# Reading a nanobody interface with YhjD, mutant by mutant

The starting design is a nanobody that rests its three binding loops, the CDRs, against the helices and an adjoining strand of YhjD, a protein from Bacilli. All structures and outcomes here are computational predictions, not measurements.

Target sequence: MPLIKQEEIIHFENMIYLPMVLIVLERDRALIEKTPFKLKRPYLELVEEAVKRVERELKETKAHMRKHHMKCLRGAGDDTFTEYIFYHGGYEDHRRYLNLRLRNRVEELIRAYFALATVQL

Starting nanobody: EVQLLESGGGEVQPGGSLRLSCAASGFTIEFHAVSWYRQAPGKQREWVSTIDAYDNKLYAESVKGRFTISRDNAKNTLYLQMSSLRAEDTAVYYCAKIDGLFGGSVSDISAVAYWGQGTLVTVKP

A model of the two together, with the target as the first chain:
């Protein structure tokens, strides 16, 4: 069974993590808007810029996957693991991720996107 | 703020067709799991169909082969094309944004973050 090349793995991983990052950021934006912060705008601008960057990368990933006939499907999951199925070159690649690892990676990515957003702003 | 506005409901004869629309604002529909649910009079709200962030389409068994979910990312709009309509399809149809893991299905109902106001579909007896 052919291995997925490193450059293709990043696109599958973007499909796993970037939608999760968007869910977290949009939930947090709503909470910030509802919460009586003294000055909200700097926090909202940071989150909104991060969302724009994540959406740009996800759009590029989805375009690449369509061009190369790649698909990602979320499979079975429980309290500990989530399965993802990567379709590429006529093959299926089934991978199980520890849910704690998924959460930790999302947190790392949010830090990175906030750092990028701070430079942009 | 997230808003979901359904339209396209109405009366139709058995065997007829109808297309529902859900205009979304406050988020980019392309990157999220979005679903249709329905509630018949006197019944619990039930899952109908989902299109997830991966563009995979899922259907309840009762509508499979008759209903098609899709979205237009440029218009930020979700659709449900209904055909071969039956009396038991009579219900208020709701658009929903899923705020959980991907593939928001019947088993992940608690993950619905936002509901639309609903649009009534009546299939005449």

Numbering runs sequentially along each chain. In CDR1, Phe31 nestles among target Leu22, Glu55, Leu58, Lys59 and Lys62. In CDR2, Tyr54 lies against target Met15 and Cys72, while Asp55 pairs with target Lys62. In CDR3, Asp99 forms a salt bridge with target Arg27, and Leu101 and Phe102 cover target Met20.

Each mutant is made from, and compared with, the best design so far, called the template.

## 1. Y54R and D99S

What happens when CDR2 trades a ring for a positive charge and CDR3 loses an acid?

Result: The mutant ranks far lower. It has no reliable pose, so the fate of the Tyr54 packing and the Asp99 salt bridge is unknown. Arginine may be poorly suited to the nonpolar patch at target Met15 and Cys72.

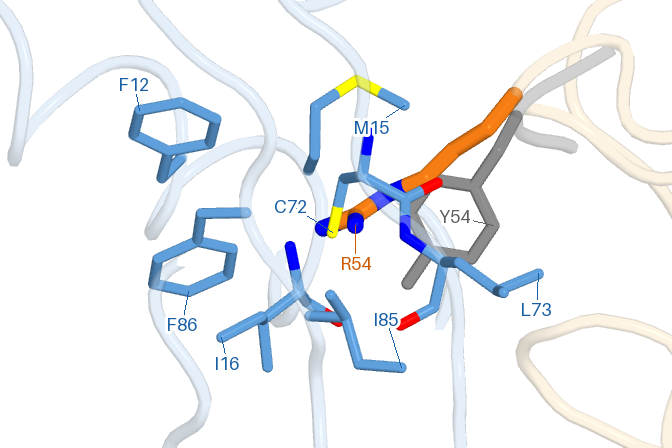
Y54R is overlaid on the template's pose near target Met15 and Cys72, with the old side chain gray, the new one orange and target residues blue. Throughout, dashed lines are the polar contacts of just the one model drawn; only those that persist from model to model count as bonds in the text.

## 2. F31G and F102L

How does the nanobody fare with glycine and leucine replacing these two phenylalanines?

Result: The pair is predicted to be strongly deleterious, and no dependable complex emerges. Glycine leaves nothing to fill Phe31's place between the target helices, a plausible cause, though the ring against target Met20 and Arg74 is also gone.

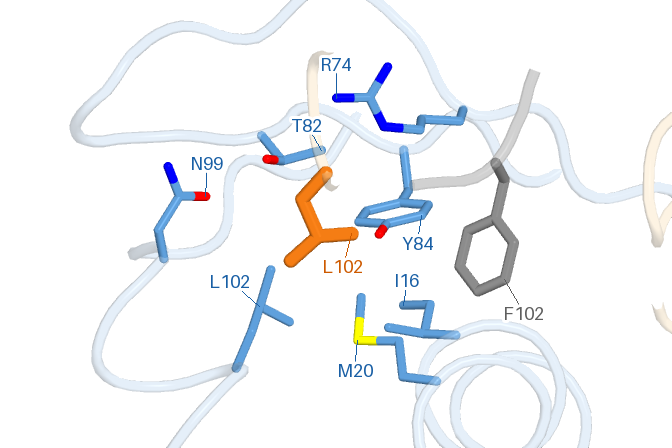
F102L is placed on the template's pose beside target Met20 and Arg74.

## 3. D99R and F102R

What do two arginines do in CDR3?

Result: They are predicted to be neutral, and the template stays. Binder Arg99 loses the salt bridge to target Arg27 and only grazes Ile23, while binder Arg102 just brushes target Arg74. Neither original side chain seems essential in this pose.

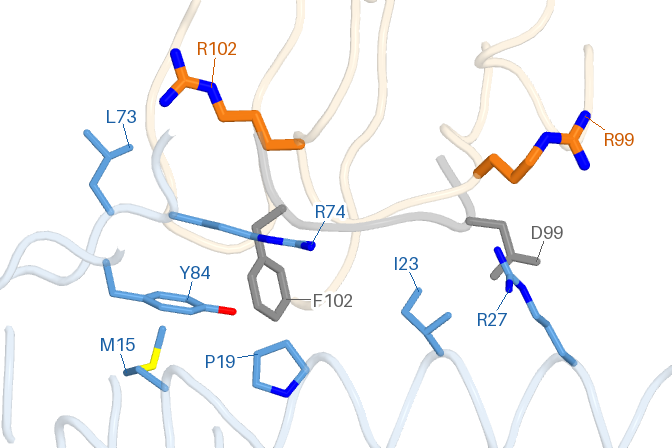
F102R and D99R appear with target Ile23, Arg27 and Arg74.

## 4. A53P and F102S

What follows from proline in CDR2 and a small polar residue in CDR3?

Result: The modelled interface improves, and both mutations enter the template. Like alanine, Pro53 touches target Pro19 and hydrogen-bonds through its backbone to Lys62. Ser102 gives up the ring's packing, but its backbone and that of binder Gly100 now bond to target Arg74. A stiffer CDR2 or these new bonds could explain the gain.

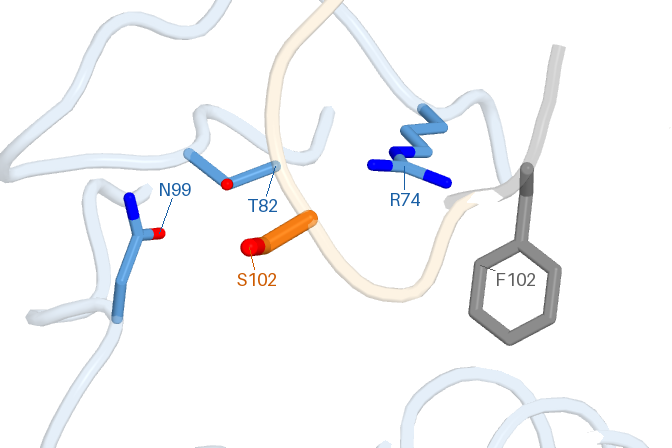
F102S is shown near target Arg74, Thr82 and Asn99, with the old binder laid onto the new pose.

## 5. Y54I and D55R

How does CDR2 respond to a branched side chain beside a charge reversal?

Result: This mutant underperforms badly in silico, with no trustworthy placement. Asp55 pairs with target Lys62, which already has binder framework Arg71 nearby, so another arginine may turn attraction into repulsion. The effect of removing the Tyr54 ring cannot be separated from this.

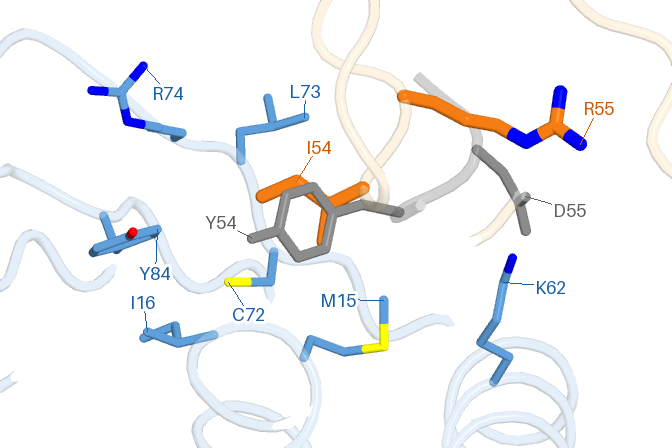
Y54I and D55R are drawn with target Met15, Lys62 and Cys72.

## 6. F31I, Y54W and L101W

What if CDR1 takes isoleucine while the other loops each take tryptophan?

Result: The ranking is about level, so the template is kept. The pose shifts, and Trp54 spreads over a wider target patch that includes Pro19, Met20 and Tyr84. However, Ile31 loses target Leu22 and Lys62, and Trp101 only skims target Ile23, where leucine meets both Ile23 and Val24. Gains and losses may cancel.

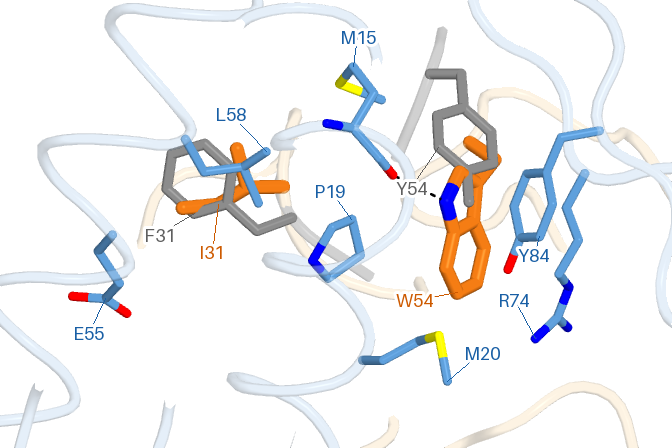
Y54W and F31I appear among target Met15, Pro19, Leu58 and Tyr84.

## 7. T28R, D99I and G104Y

What comes of arginine in CDR1 with two more hydrophobic residues in CDR3?

Result: The combination is predicted to weaken binding. Arg28 touches target Glu55 but lacks threonine's hydrogen bond to it. Ile99 stays as peripheral as the aspartate it replaces, and Tyr104 reaches target Gly75. Elsewhere, binder Glu30 loses its salt bridge to target Lys62, suggesting that the added packing does not repay the lost polar contacts.

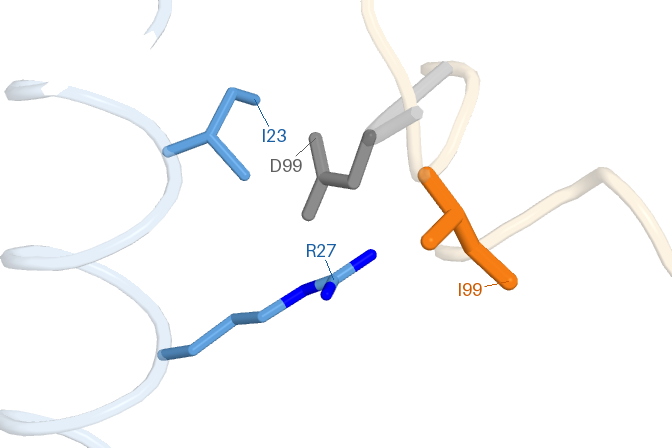
D99I is shown with target Ile23 and Arg27.

## 8. F31H and H32L

How do histidine and leucine serve at these neighboring CDR1 positions?

Result: The modelled interface deteriorates sharply, leaving the pose uncertain. In the template, both residues touch target Leu22, and His32 hydrogen-bonds to target Glu26. Leucine's side chain cannot make that bond, and histidine may be too polar to stand in for Phe31.

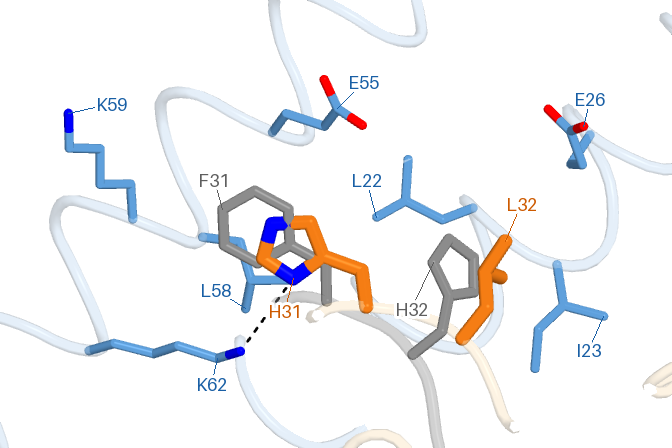
F31H and H32L are drawn beside target Leu22, Glu26 and Leu58.

## 9. N56D, K97R and S102F

What happens when CDR2 gains an acid and CDR3 takes arginine and regains phenylalanine?

Result: The mutant ranks far higher and becomes the template. Binder Phe102 now lies against target Met20, Leu102, Arg103 and Val106, a different seat from its starting one. Arg97 preserves the salt bridge to target Glu26, while Asp56 stays on target Leu73 but loses a hydrogen bond to Cys72. Burying the ring plausibly helps, although no mutation is tested alone.

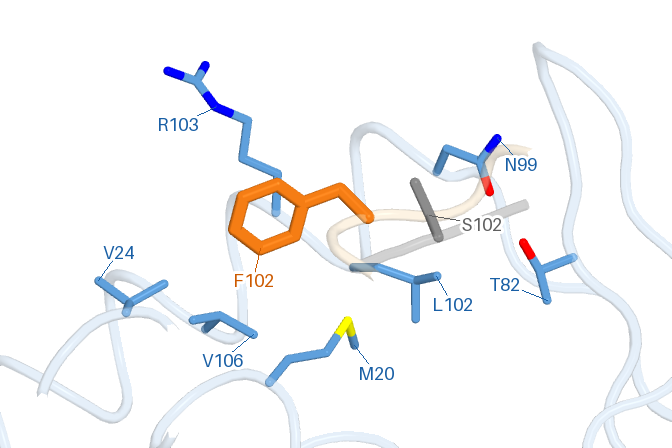
S102F appears with target Met20, Leu102, Arg103 and Val106.

## 10. Y54F, D56S and D99G

What is the effect of removing a hydroxyl and two acids from CDR2 and CDR3?

Result: The change is predicted to be neutral and is not kept. Phe54 loses the hydrogen bond to the target Met15 backbone but retains the ring's packing and adds target Tyr84. Ser56 hardly reaches target Leu73, and Gly99 cannot pair with target Arg27. These polar groups appear dispensable here.

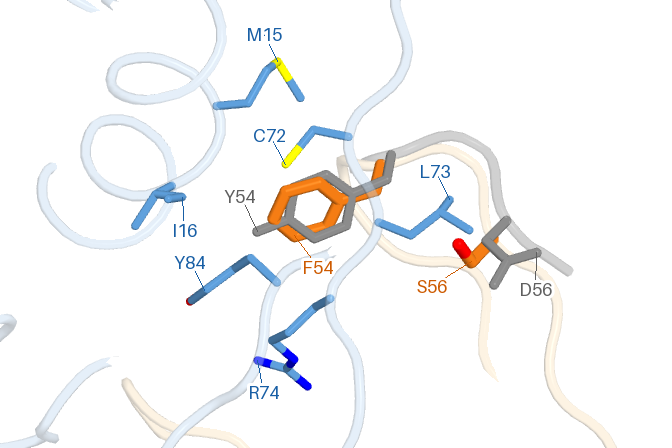
Y54F and D56S are shown near target Met15, Leu73 and Tyr84.

## 11. Y54S and G104A

What if the CDR2 tyrosine shrinks to serine while a CDR3 glycine gains a methyl group?

Result: The mutant ranks about the same, and the template stands. Ser54 trades tyrosine's contacts for a hydrogen bond to the target Cys72 backbone, and Ala104 keeps the backbone bond to target Arg74. Even the ring seems optional in this template, perhaps because CDR3 now provides more support.

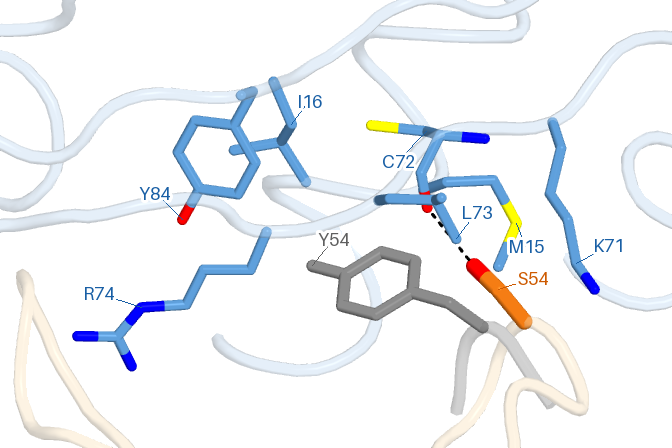
Y54S is drawn with target Met15, Cys72 and Leu73.

## 12. E30S and F102Y

How do serine in CDR1 and a hydroxyl on the CDR3 ring compare with the template?

Result: The mutant underperforms in silico. Ser30 replaces the salt bridge to target Lys62 with a backbone hydrogen bond. Binder Tyr102 occupies much the same site as phenylalanine, exchanging target Val106 for Asn99. Either the lost charge pair or a hydroxyl in partly nonpolar surroundings could be responsible.

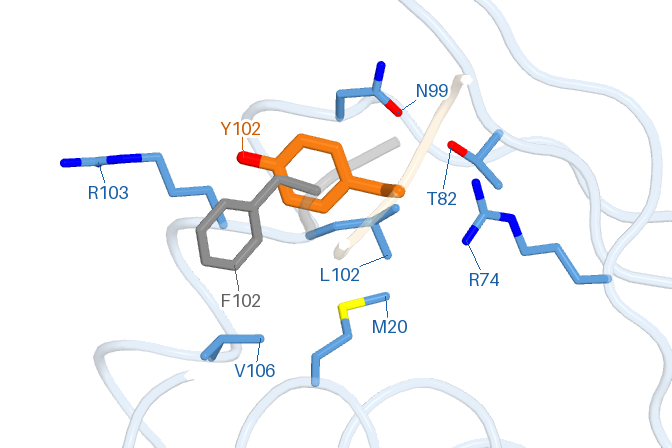
F102Y appears beside target Met20, Asn99 and Val106.

## 13. R97T, D99N and F102H

What happens when two charges and a phenyl ring in CDR3 give way to polar groups?

Result: Binding is predicted to weaken greatly. The salt bridges to target Glu26 and Arg27 vanish, and neither Thr97 nor His102 holds a steady contact. Binder His32 also loses its bond to Glu26. Since other mutants tolerate replacing Asp99, the changes at 97 and 102 are the likelier causes.

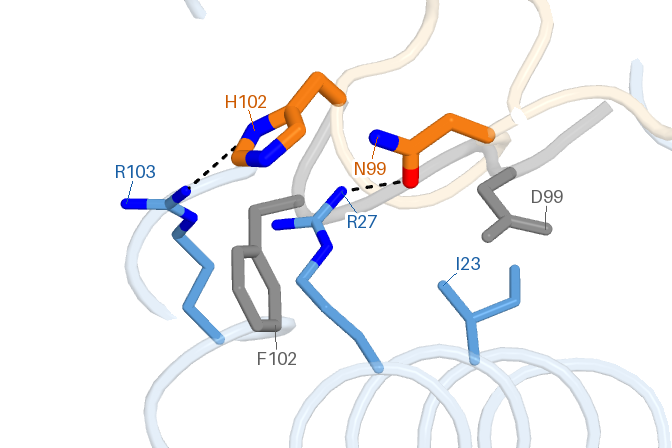
F102H and D99N are shown with target Ile23, Arg27 and Arg103, the old binder overlaid on the new pose.

## 14. T28Y, F31W and F102M

What do larger aromatics in CDR1 and a flexible methionine in CDR3 bring?

Result: The mutant ranks far below the template. The pose shifts, with Tyr28 meeting target Ile23 instead of Glu55, and Trp31 moving toward target Met15 and Pro19. Met102 leaves phenylalanine's site for target Leu73 and Tyr87. Extra CDR1 bulk may displace the nanobody, or the missing CDR3 ring may let it slide.

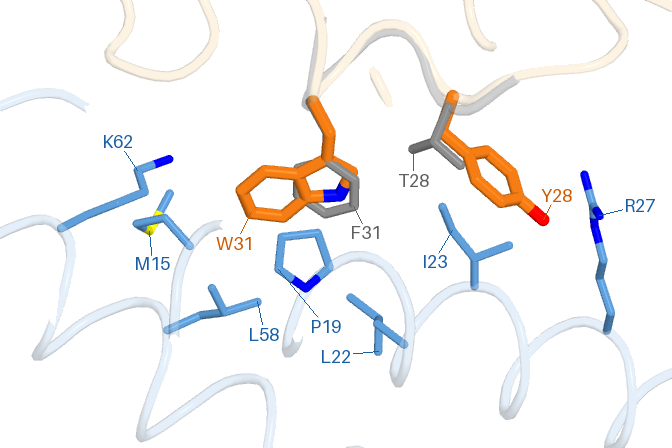
F31W and T28Y appear near target Met15, Pro19 and Ile23, with the old binder superimposed on the new pose.

## 15. G100A and G104M

How does CDR3 respond when two glycines acquire side chains?

Result: The pair is predicted to be beneficial and is carried forward. Ala100, like glycine, makes only glancing contact, and Met104 keeps the backbone bond to target Arg74. Binder Phe102 gains target Asn99, while Leu101 loses target Val24. These contacts do not clearly explain the improvement; reduced loop flexibility is one possibility.

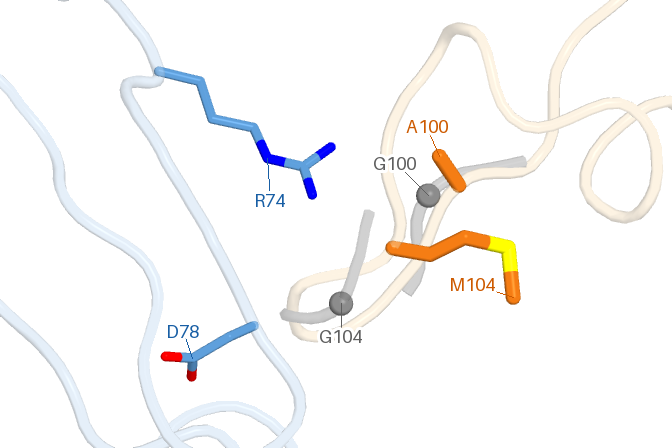
G104M and G100A are drawn with target Arg74 and Asp78.

## 16. E30G, F31V and Y114L

What follows from smaller side chains in CDR1 and at the end of CDR3?

Result: The mutations are predicted to be severely deleterious, and no convincing pose forms. Glycine cannot supply Glu30's salt bridge to target Lys62, and valine probably underfills Phe31's site. Binder Tyr114 only brushes target Ala30, so the CDR1 changes seem more likely to matter.

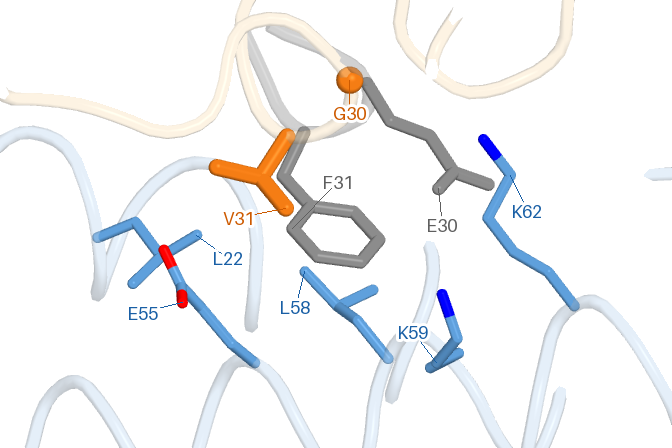
F31V and E30G are laid onto the template's pose near target Leu22, Leu58 and Lys62.

## The resulting design

The best design is mutant 15, which ranks far above the start. It carries A53P, N56D, K97R, G100A and G104M, with Phe102 restored after its spell as serine.

Final nanobody: EVQLLESGGGEVQPGGSLRLSCAASGFTIEFHAVSWYRQAPGKQREWVSTIDPYDDKLYAESVKGRFTISRDNAKNTLYLQMSSLRAEDTAVYYCARIDALFGMSVSDISAVAYWGQGTLVTVKP

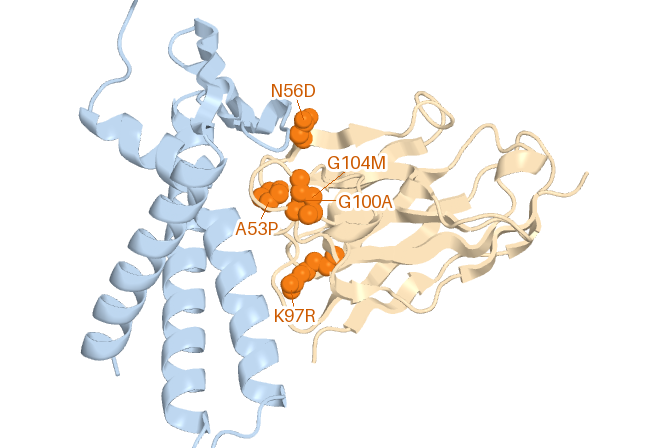
The whole final complex shows the target in pale blue and the binder in pale orange, with side chains that differ from the start as orange spheres.

## What YhjD wants from a binder

The predictions favor phenylalanine at two binder positions: 31, against target Leu22 and Leu58, and 102, against target Met20 and the helix bearing Asn99, Leu102 and Arg103. Isoleucine at 31 is tolerated in one combination, and the ring at 102 appears to matter only once it reaches that helix.

Around these anchors, the favored design pairs binder Thr28 with target Glu55, Glu30 and Asp55 with target Lys62, and His32 and Arg97 with target Glu26. Binder Pro53, Ala100 and Met104 accompany gains, possibly by steadying the loops, while positions 54 and 99 accept several kinds of side chain.

Because every mutant combines mutations, the warnings are inferences. The predictions disfavor small, polar or oversized residues at binder position 31, positive charge at 54 or 55, replacing a well-seated Phe102, and removing the partners of target Glu26 and Lys62.